Mutating a minibinder against a Nitrincola RNase H/acid phosphatase

A tryptophan on one of the target's helices marks this site, with other aromatic rings around it and acidic residues on either side. The target is the bifunctional RNase H/acid phosphatase from Nitrincola, possibly just one domain of it, and the binder is a 65-residue minibinder. All structures and binding outcomes here are computed predictions, not assay measurements.

Target sequence: MRYWIRHDRPLLSSHLCYGWLDVPLAVPVQETLTQLPSLPIHLPIYTSPLQRCRLLAEALAEGKQSLHCLDALREIHFGQWEGVEWDKISRAELDAWAEQPYAYSFPEGESIPEFLARVQVLLDDLPSEAIVITHAGVIRAALHFVKHFPLEDAFATPVGYGLCLEF

Starting binder: QPYPKTFAGLQSYFALRWLARQIARTPPGSPEAKDLERRYERLERAYEELMKHDEEEERRGGAGN

Computed backbone of the complex, before any changes:
Amino acid sequence: MRYWIRHDRPLLSSHLCYGWLDVPLAVPVQETLTQLPSLPIHLPIYTSPLQRCRLLAEALAEGKQSLHCLDALREIHFGQWEGVEWDKISRAELDAWAEQPYAYSFPEGESIPEFLARVQVLLDDLPSEAIVITHAGVIRAALHFVKHFPLEDAFATPVGYGLCLEF
Amino acid sequence: QPYPKTFAGLQSYFALRWLARQIARTPPGSPEAKDLERRYERLERAYEELMKHDEEEERRGGAGN
């Protein structure tokens, strides 16, 4: 059983594509902590290195739990789309993505298959019991591999800010 | 044919579109078609909730001061 936590709301608009951009949080981490369910205090904590995840992980650990930063826990690398509003990405690029949503390759970023492959490797390396603080894309990919959701169902799964899922 | 303005909206839209295409390629009334149709209906409801939630978050973020 792992506890998967999505970072809380970033300071910038949810209409921007973030990916690997290191955007700050809009919500103080202490507020996010009070909203989380009770978590086992003996489990190791694994986090994305991006501050929107890492700051929550550091606050949760408080020097009492082992804390591990893993690059593989970063969101999808959207490359040249990062910092662009989703509705400002060219129609031609969005159409190309829509035609192959689970095979698309982001310009100067990752492909969806490359992203899925690194999450699969990450899952092999994680302990079976852990707290994992990461991004919505990673949680959706984990649902696909661990819960065997079809890709389209997994990628469409709602994962709100500050959400904690157990699986 | 405007696309959703968020990553989550885009993913739900793509899933619905993909499922619709699979349904069209599957014999009507088959067990496979019925399964795809049930998944489509579930995702469509979730998509509608997601779009309402995103609209409320946008108003709250812009007017929550």
């Amino acid at each position: 059983m792992r506890y998967w936590i999505r970072h809380d709301r970033p300071l910038l608009s949810s209409h921007l594509c973030y990916g690997w951009l290191d955007v700050p949080l809009a919500v103080p981490v202490q507020e996010t902590l009070t909203q989380l369910p009770s978590l086992p205090i003996h489990l190791p904590i694994y986090t994305s290195p991006l501050q929107r995840c890492r700051l929550l992980a550091e606050a949760l650990a408080e020097g009492k739990q082992s804390l591990h930063c893993l690059d593989a826990l970063r969101e999808i690398h959207f490359g040249q789309w990062e910092g662009v509003e989703w509705d400002k990405i060219s129609r031609a690029e969005l159409d190309a993505w829509a035609e192959q949503p689970y095979a698309y390759s982001f310009p100067e970023g990752e492909s969806i298959p490359e992203f899925l492959a690194r999450v699969q490797v990450l899952l092999d390396d994680l302990p079976s019991e852990a707290i994992v603080i990461t991004h919505a894309g990673v949680i959706r990919a984990a649902l696909h591999f661990v819960k065997h959701f079809p890709l389209e169902d997994a990628f469409a799964t709602p994962v709100g800010y500050g959400l904690c899922l157990e699986f | 044919q405007p696309y959703p303005k968020t990553f989550a909206g885009l993913q739900s839209y793509f899933a619905l579109r993909w499922l619709a295409r699979q349904i069209a390629r599957t014999p009507p009334g088959s067990p496979e078609a019925k399964d795809l149709e049930r998944r489509y209906e579930r995702l469509e409801r979730a998509y509608e909730e997601l779009m309402k939630h995103d609209e409320e978050e946008e108003r709250r973020g812009g007017a929550g001061n």

The binder's first helix lies against the target's Trp86, Trp97 and Phe155, and its second reaches the target's Glu152, Asp153 and Ala156. Each mutant is made from, and compared with, the best design so far, called the template. Mutations always refer to the binder.

Mutant 1. The F7S, R60E variant is predicted to be an improved binder. In the first helix, binder Phe7 packs against the target's Phe78, Trp86 and Trp97, whereas the small serine reaches only Trp86. Position 60, in the second helix, has no lasting contact with either side chain. The contacts do not explain the gain. Both mutations enter the template.

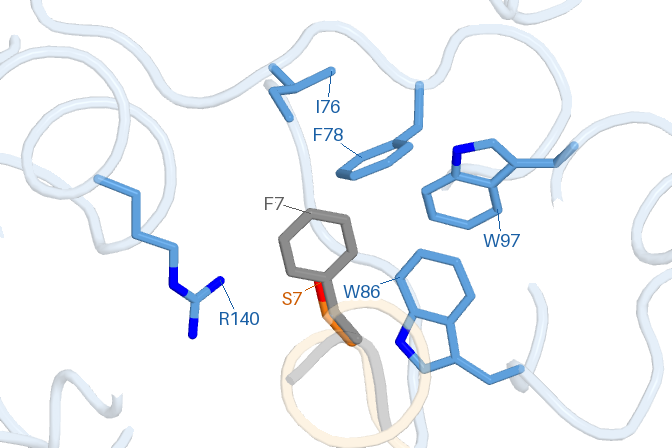
F7S near target Phe78, Trp86 and Trp97, with the old side chain gray, the new one orange and target residues blue. Throughout, dashed lines are the polar contacts of just the one model drawn; a bond that most other predictions lack is treated as absent in the text.

Mutant 2. The binder is changed by Y13F and L19F, and severe impairment is predicted. Both sit in the first helix, where position 13 stays off the target and position 19 still touches target Glu152. Despite some new contacts elsewhere, binder Trp18 loses the target's Pro101 and Tyr102, and binder Arg39 loses Pro150. Disturbed packing may be the cause, and the template is unchanged.

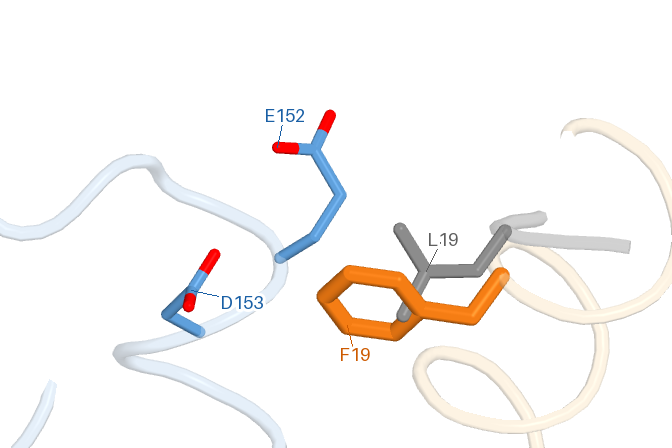
L19F beside target Glu152 and Asp153.

Mutant 3. Modelling places Q11L with N65P about level with the template. Leucine in the first helix meets the same target rings as glutamine, Trp97 and Phe155, so a greasier side chain adds no new partner. Position 65, at the tail, makes no stable contact either way. Neither mutation is kept.

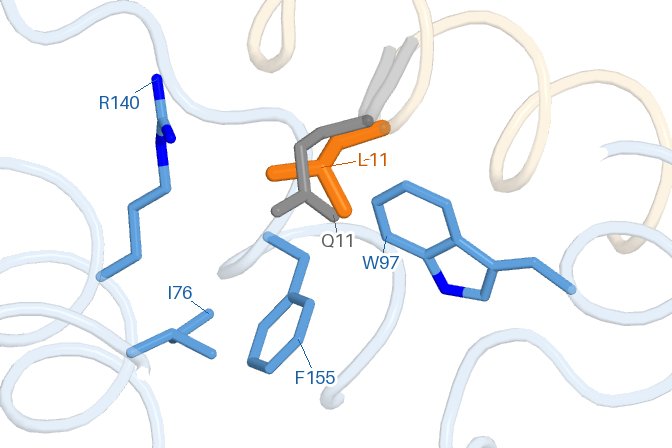
Q11L near target Trp97 and Phe155.

Mutant 4. Together, K5Y, Q11I and F14L are likely beneficial for binding. Binder Tyr5, in the opening loop, keeps the lysine's contacts with target His15 and Asp87. Ile11 adds the target's Pro101 and Tyr102 to Trp97 and Phe155, while Leu14 gives up Pro101 but holds Trp97 and Ala98. The pose shifts: binder Leu10 gains Leu94 and Trp97, and binder Tyr3 trades Arg91, Leu94 and Asp95 for Asp87. The helix may sit better on this nonpolar patch, though no single mutation can be credited. All three join the template.

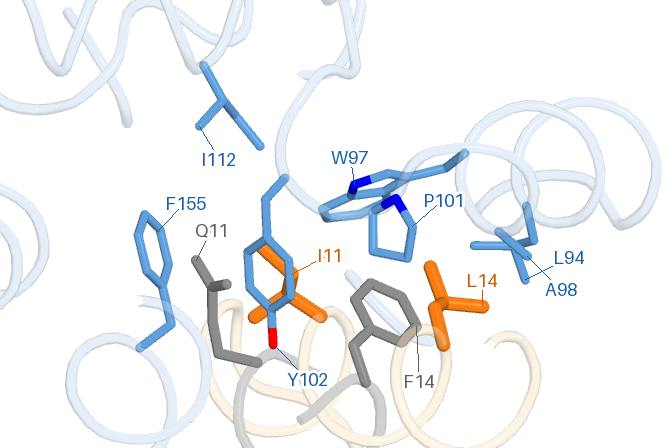
Q11I and F14L among target Trp97, Ala98, Pro101, Tyr102 and Phe155.

Mutant 5. The Q1Y, R17K, R39H variant is predicted to be a badly compromised binder. Position 1 remains free of the target. Binder Arg17 forms a salt bridge with target Asp95, close to the like-charged Arg91, but lysine holds no contact. In the second helix, His39 replaces a salt bridge to target Glu152 with a hydrogen bond and packing. Losing two charge pairs plausibly costs binding, and the template stays.

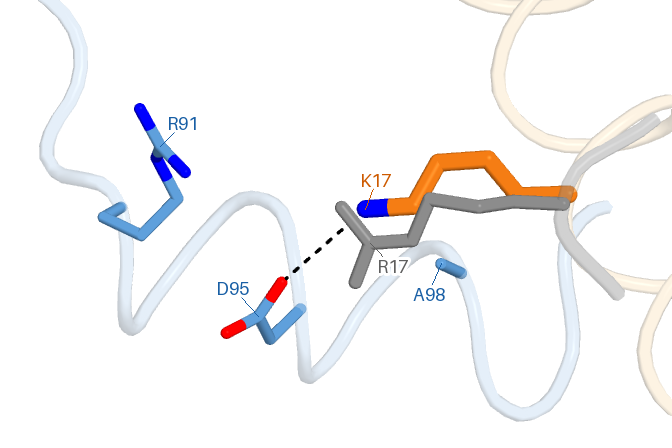
R17K near target Arg91, Asp95 and Ala98.

Mutant 6. With S12L and R21W, a large drop in binding is predicted. In the template, binder Ser12 only grazes the target's Phe155 and Ala156, and binder Arg21 hydrogen-bonds to the backbone of Ala98. The mutant cannot be placed reliably on the target, so its contacts are unknown. Added bulk on the first helix may be responsible, and both mutations are discarded.

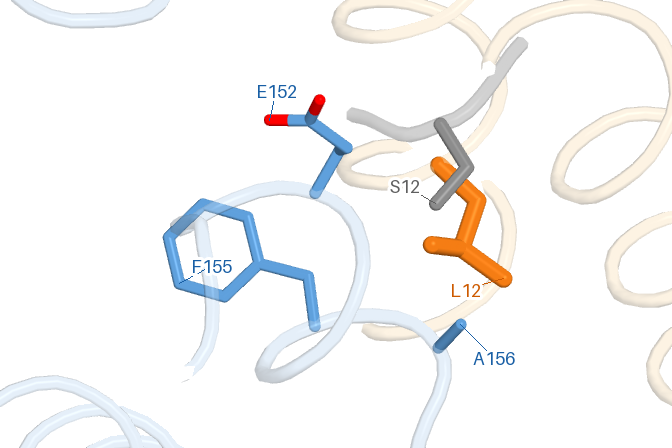
S12L beside target Glu152, Phe155 and Ala156.

Mutant 7. Modelling puts L50M with H53L far below the template. In the second helix, Met50 keeps target Ala156 but loses the leucine's contact with Pro158, while Leu53 touches Pro158 as histidine does. Binder Ile11 and Ala15 also lose Pro101, and binder Trp18 loses a hydrogen bond to the Glu99 backbone. A poorer fit of one helix may unsettle the other. The template stands.

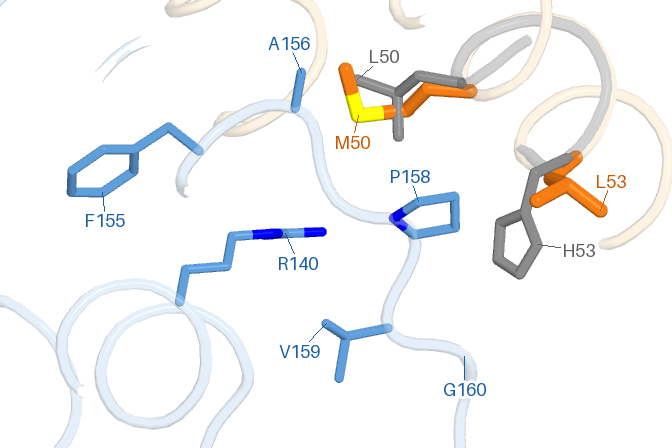
L50M and H53L near target Ala156 and Pro158.

Mutant 8. The set L10Q, I11L and R42H is likely neutral for binding. Binder Gln10 keeps the target's Trp86 and Trp97 but loses Leu94, and Leu11 keeps all four of the isoleucine's partners. In the second helix, His42 swaps salt bridges with target Glu152 and Asp153 for a hydrogen bond to Asp153. Preserved aromatic packing may explain the tolerance. Nothing is carried forward.

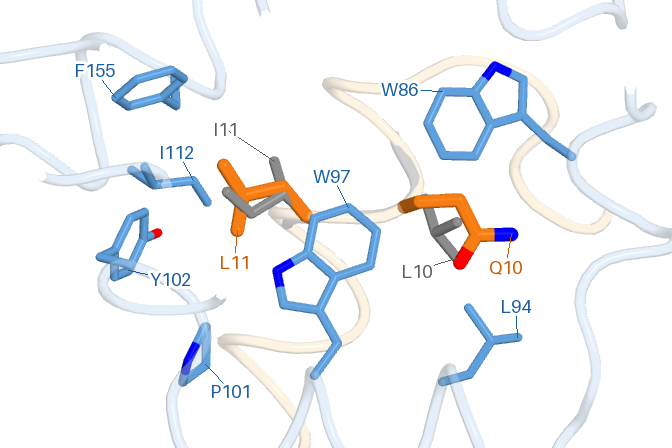
I11L and L10Q against target Trp86, Trp97, Tyr102 and Phe155.

Mutant 9. The S7F, A15T variant is predicted to bind better. Where serine touches only target Trp86, the restored Phe7 packs against Ile76, Phe78, Trp86, Trp97 and Phe155. Binder Thr15 loses the alanine's contact with Pro101 but adds a hydrogen bond to target Tyr102, and binder Leu10 loses Trp86. A ring suits this aromatic pocket, yet mutant 1 improved while removing it, so the gain may depend on the shifted pose or on the threonine. Both mutations enter the template.

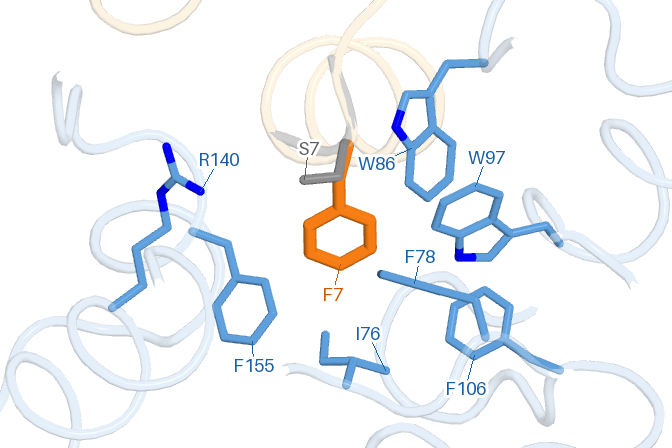
S7F among target Ile76, Phe78, Trp86, Trp97 and Phe155.

Mutant 10. The binder is changed by L10I and R17Y, with no net effect predicted. Ile10 keeps target Trp97 and trades Leu94 for Trp86. Tyr17 gives up the salt bridge to target Asp95 and just brushes Ala98. That bridge appears dispensable, which turns suspicion in mutant 5 toward R39H without proving it. The template is retained.

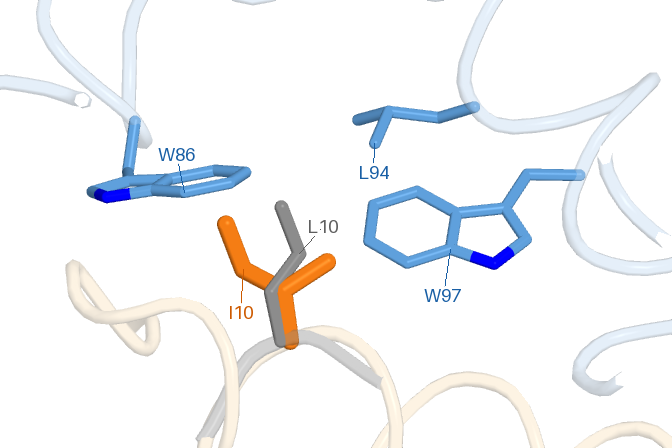
L10I near target Trp86, Leu94 and Trp97.

Mutant 11. Computed binding for Y5R with L10V roughly matches the template. Binder Arg5 keeps the tyrosine's packing and adds a hydrogen bond to target His15 and a salt bridge to Asp87. Val10, like isoleucine, trades Leu94 for Trp86. The new polar bonds may do little more than replace bonds to water, and neither mutation is adopted.

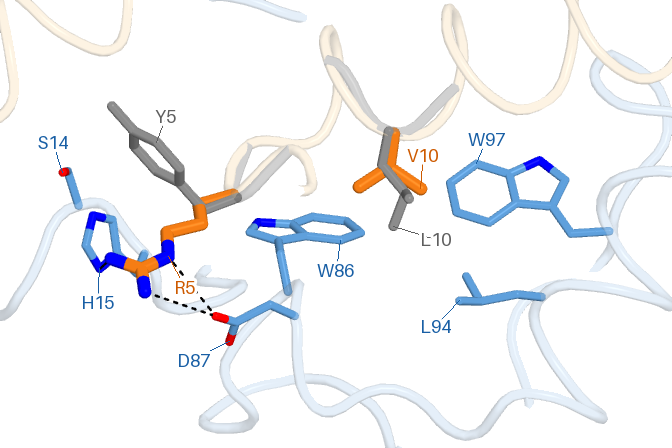
Y5R and L10V near target His15, Trp86, Asp87 and Trp97.

Mutant 12. R21Y with G61E is likely to leave binding about the same. Binder Tyr21 loses the arginine's bonds to the target's Ala98 backbone and Glu99. Late in the second helix, Glu61 packs against target Arg9, which glycine scarcely reaches, and hydrogen-bonds to Ser14. The changes may cancel, or both may be minor. The template stays.

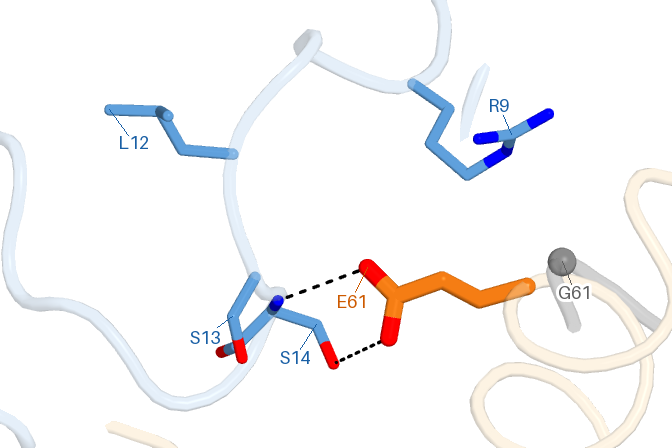
G61E beside target Arg9 and Ser14.

Mutant 13. The Y5Q, S12M, E57Y variant is predicted to be a compromised binder. Binder Gln5 adds hydrogen bonds to target His15 and Asp87. Met12 presses on target Ala156, and binder Ile11 loses Pro101. In the second helix, Glu57 hydrogen-bonds to target Arg9 and the Tyr161 backbone, whereas tyrosine only skims Arg9 and Ser14. Those lost bonds or crowding at position 12 could explain the decline, and all three mutations are dropped.

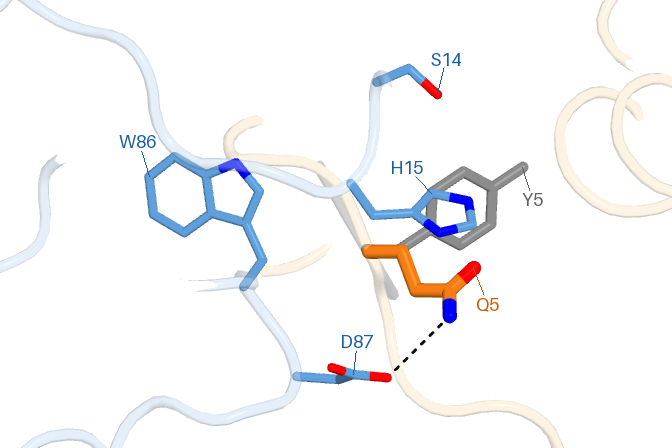
Y5Q near target His15 and Asp87.

Mutant 14. After Y5F and R21L, no net change in binding is predicted. Lacking the hydroxyl, binder Phe5 keeps target His15 but loses Asp87. Leu21 forfeits the bonds to target Ala98 and Glu99. Arg21 again looks replaceable, which points tentatively to S12L in mutant 6. The template is unchanged.

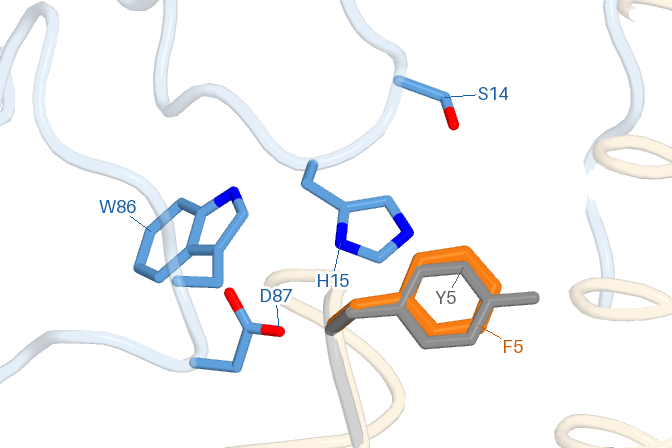
Y5F near target His15 and Asp87.

Mutant 15. Modelling ranks L10F with E58D alongside the template. Phe10 adds the target's Trp86 and Asp87 to Leu94 and Trp97. In the second helix, Asp58 replaces packing on target His15 with hydrogen bonds to Ser14 and His15. However, binder Tyr5 loses Asp87, Ile11 loses Phe155 and Thr15 loses its hydrogen bond, perhaps offsetting the gains. Neither mutation is kept.

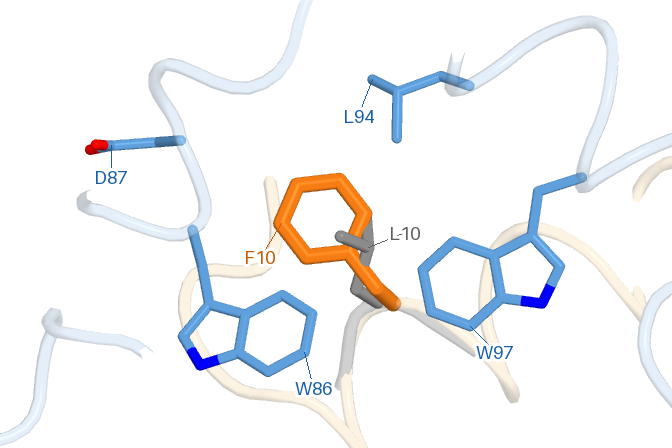
L10F among target Trp86, Asp87, Leu94 and Trp97.

Mutant 16. The reversions Y5K, L14F and E60R are together likely neutral for binding. Binder Lys5 gains a salt bridge to target Asp87, Phe14 adds Leu94 and Pro101, and Arg60 loses the glutamate's faint contact with Arg9. Meanwhile, binder Leu10 trades Leu94 for Trp86 and Ile11 loses Phe155. The packing seems redistributed rather than improved, and the template remains.

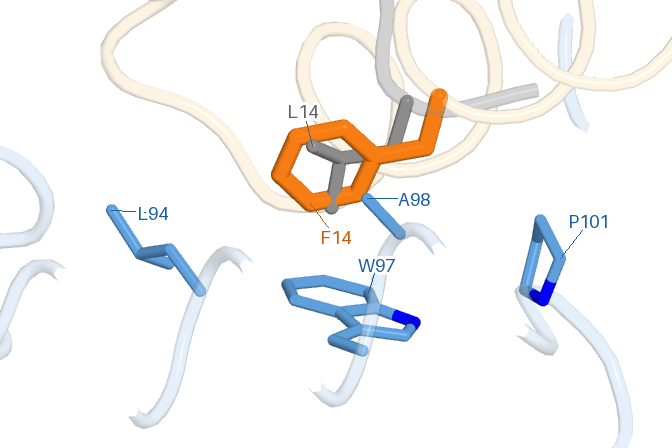
L14F near target Leu94, Trp97, Ala98 and Pro101.

The best design overall is mutant 9, which differs from the start by K5Y, Q11I, F14L, A15T and R60E. It is predicted to bind far better than the starting binder, with a confidently modelled interface.

Final binder: QPYPYTFAGLISYLTLRWLARQIARTPPGSPEAKDLERRYERLERAYEELMKHDEEEEREGGAGN

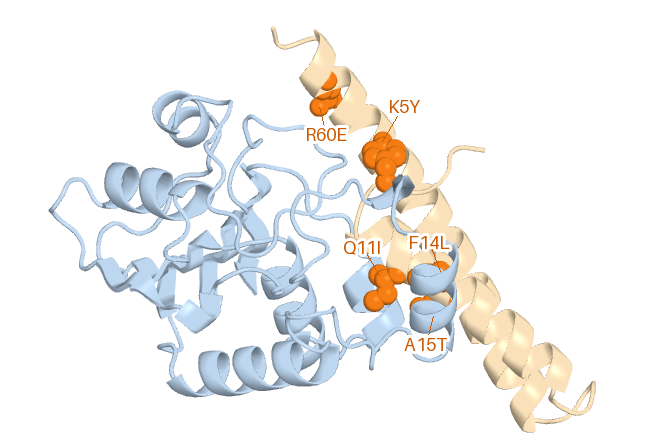
The final complex, with the target pale blue, the binder pale orange and side chains that differ from the start as orange spheres.

The predictions favor a nonpolar helix face around the target's Trp97: phenylalanine at binder position 7 in the present pose, isoleucine or leucine at 11, and leucine or phenylalanine at 14. Thr15 offers a hydrogen bond to target Tyr102, and binder Trp18 rests on Pro101. On the second helix, they favor keeping Arg39 against target Glu152, Leu50 and His53 against Pro158, and Glu57 against Tyr161. Binder positions 5 and 10 accept varied side chains, and the arginines at 17, 21 and 42 appear replaceable. Bulk at position 12 and the Y13F, L19F pair are best avoided. Every mutant carries several mutations, so these preferences remain inferences.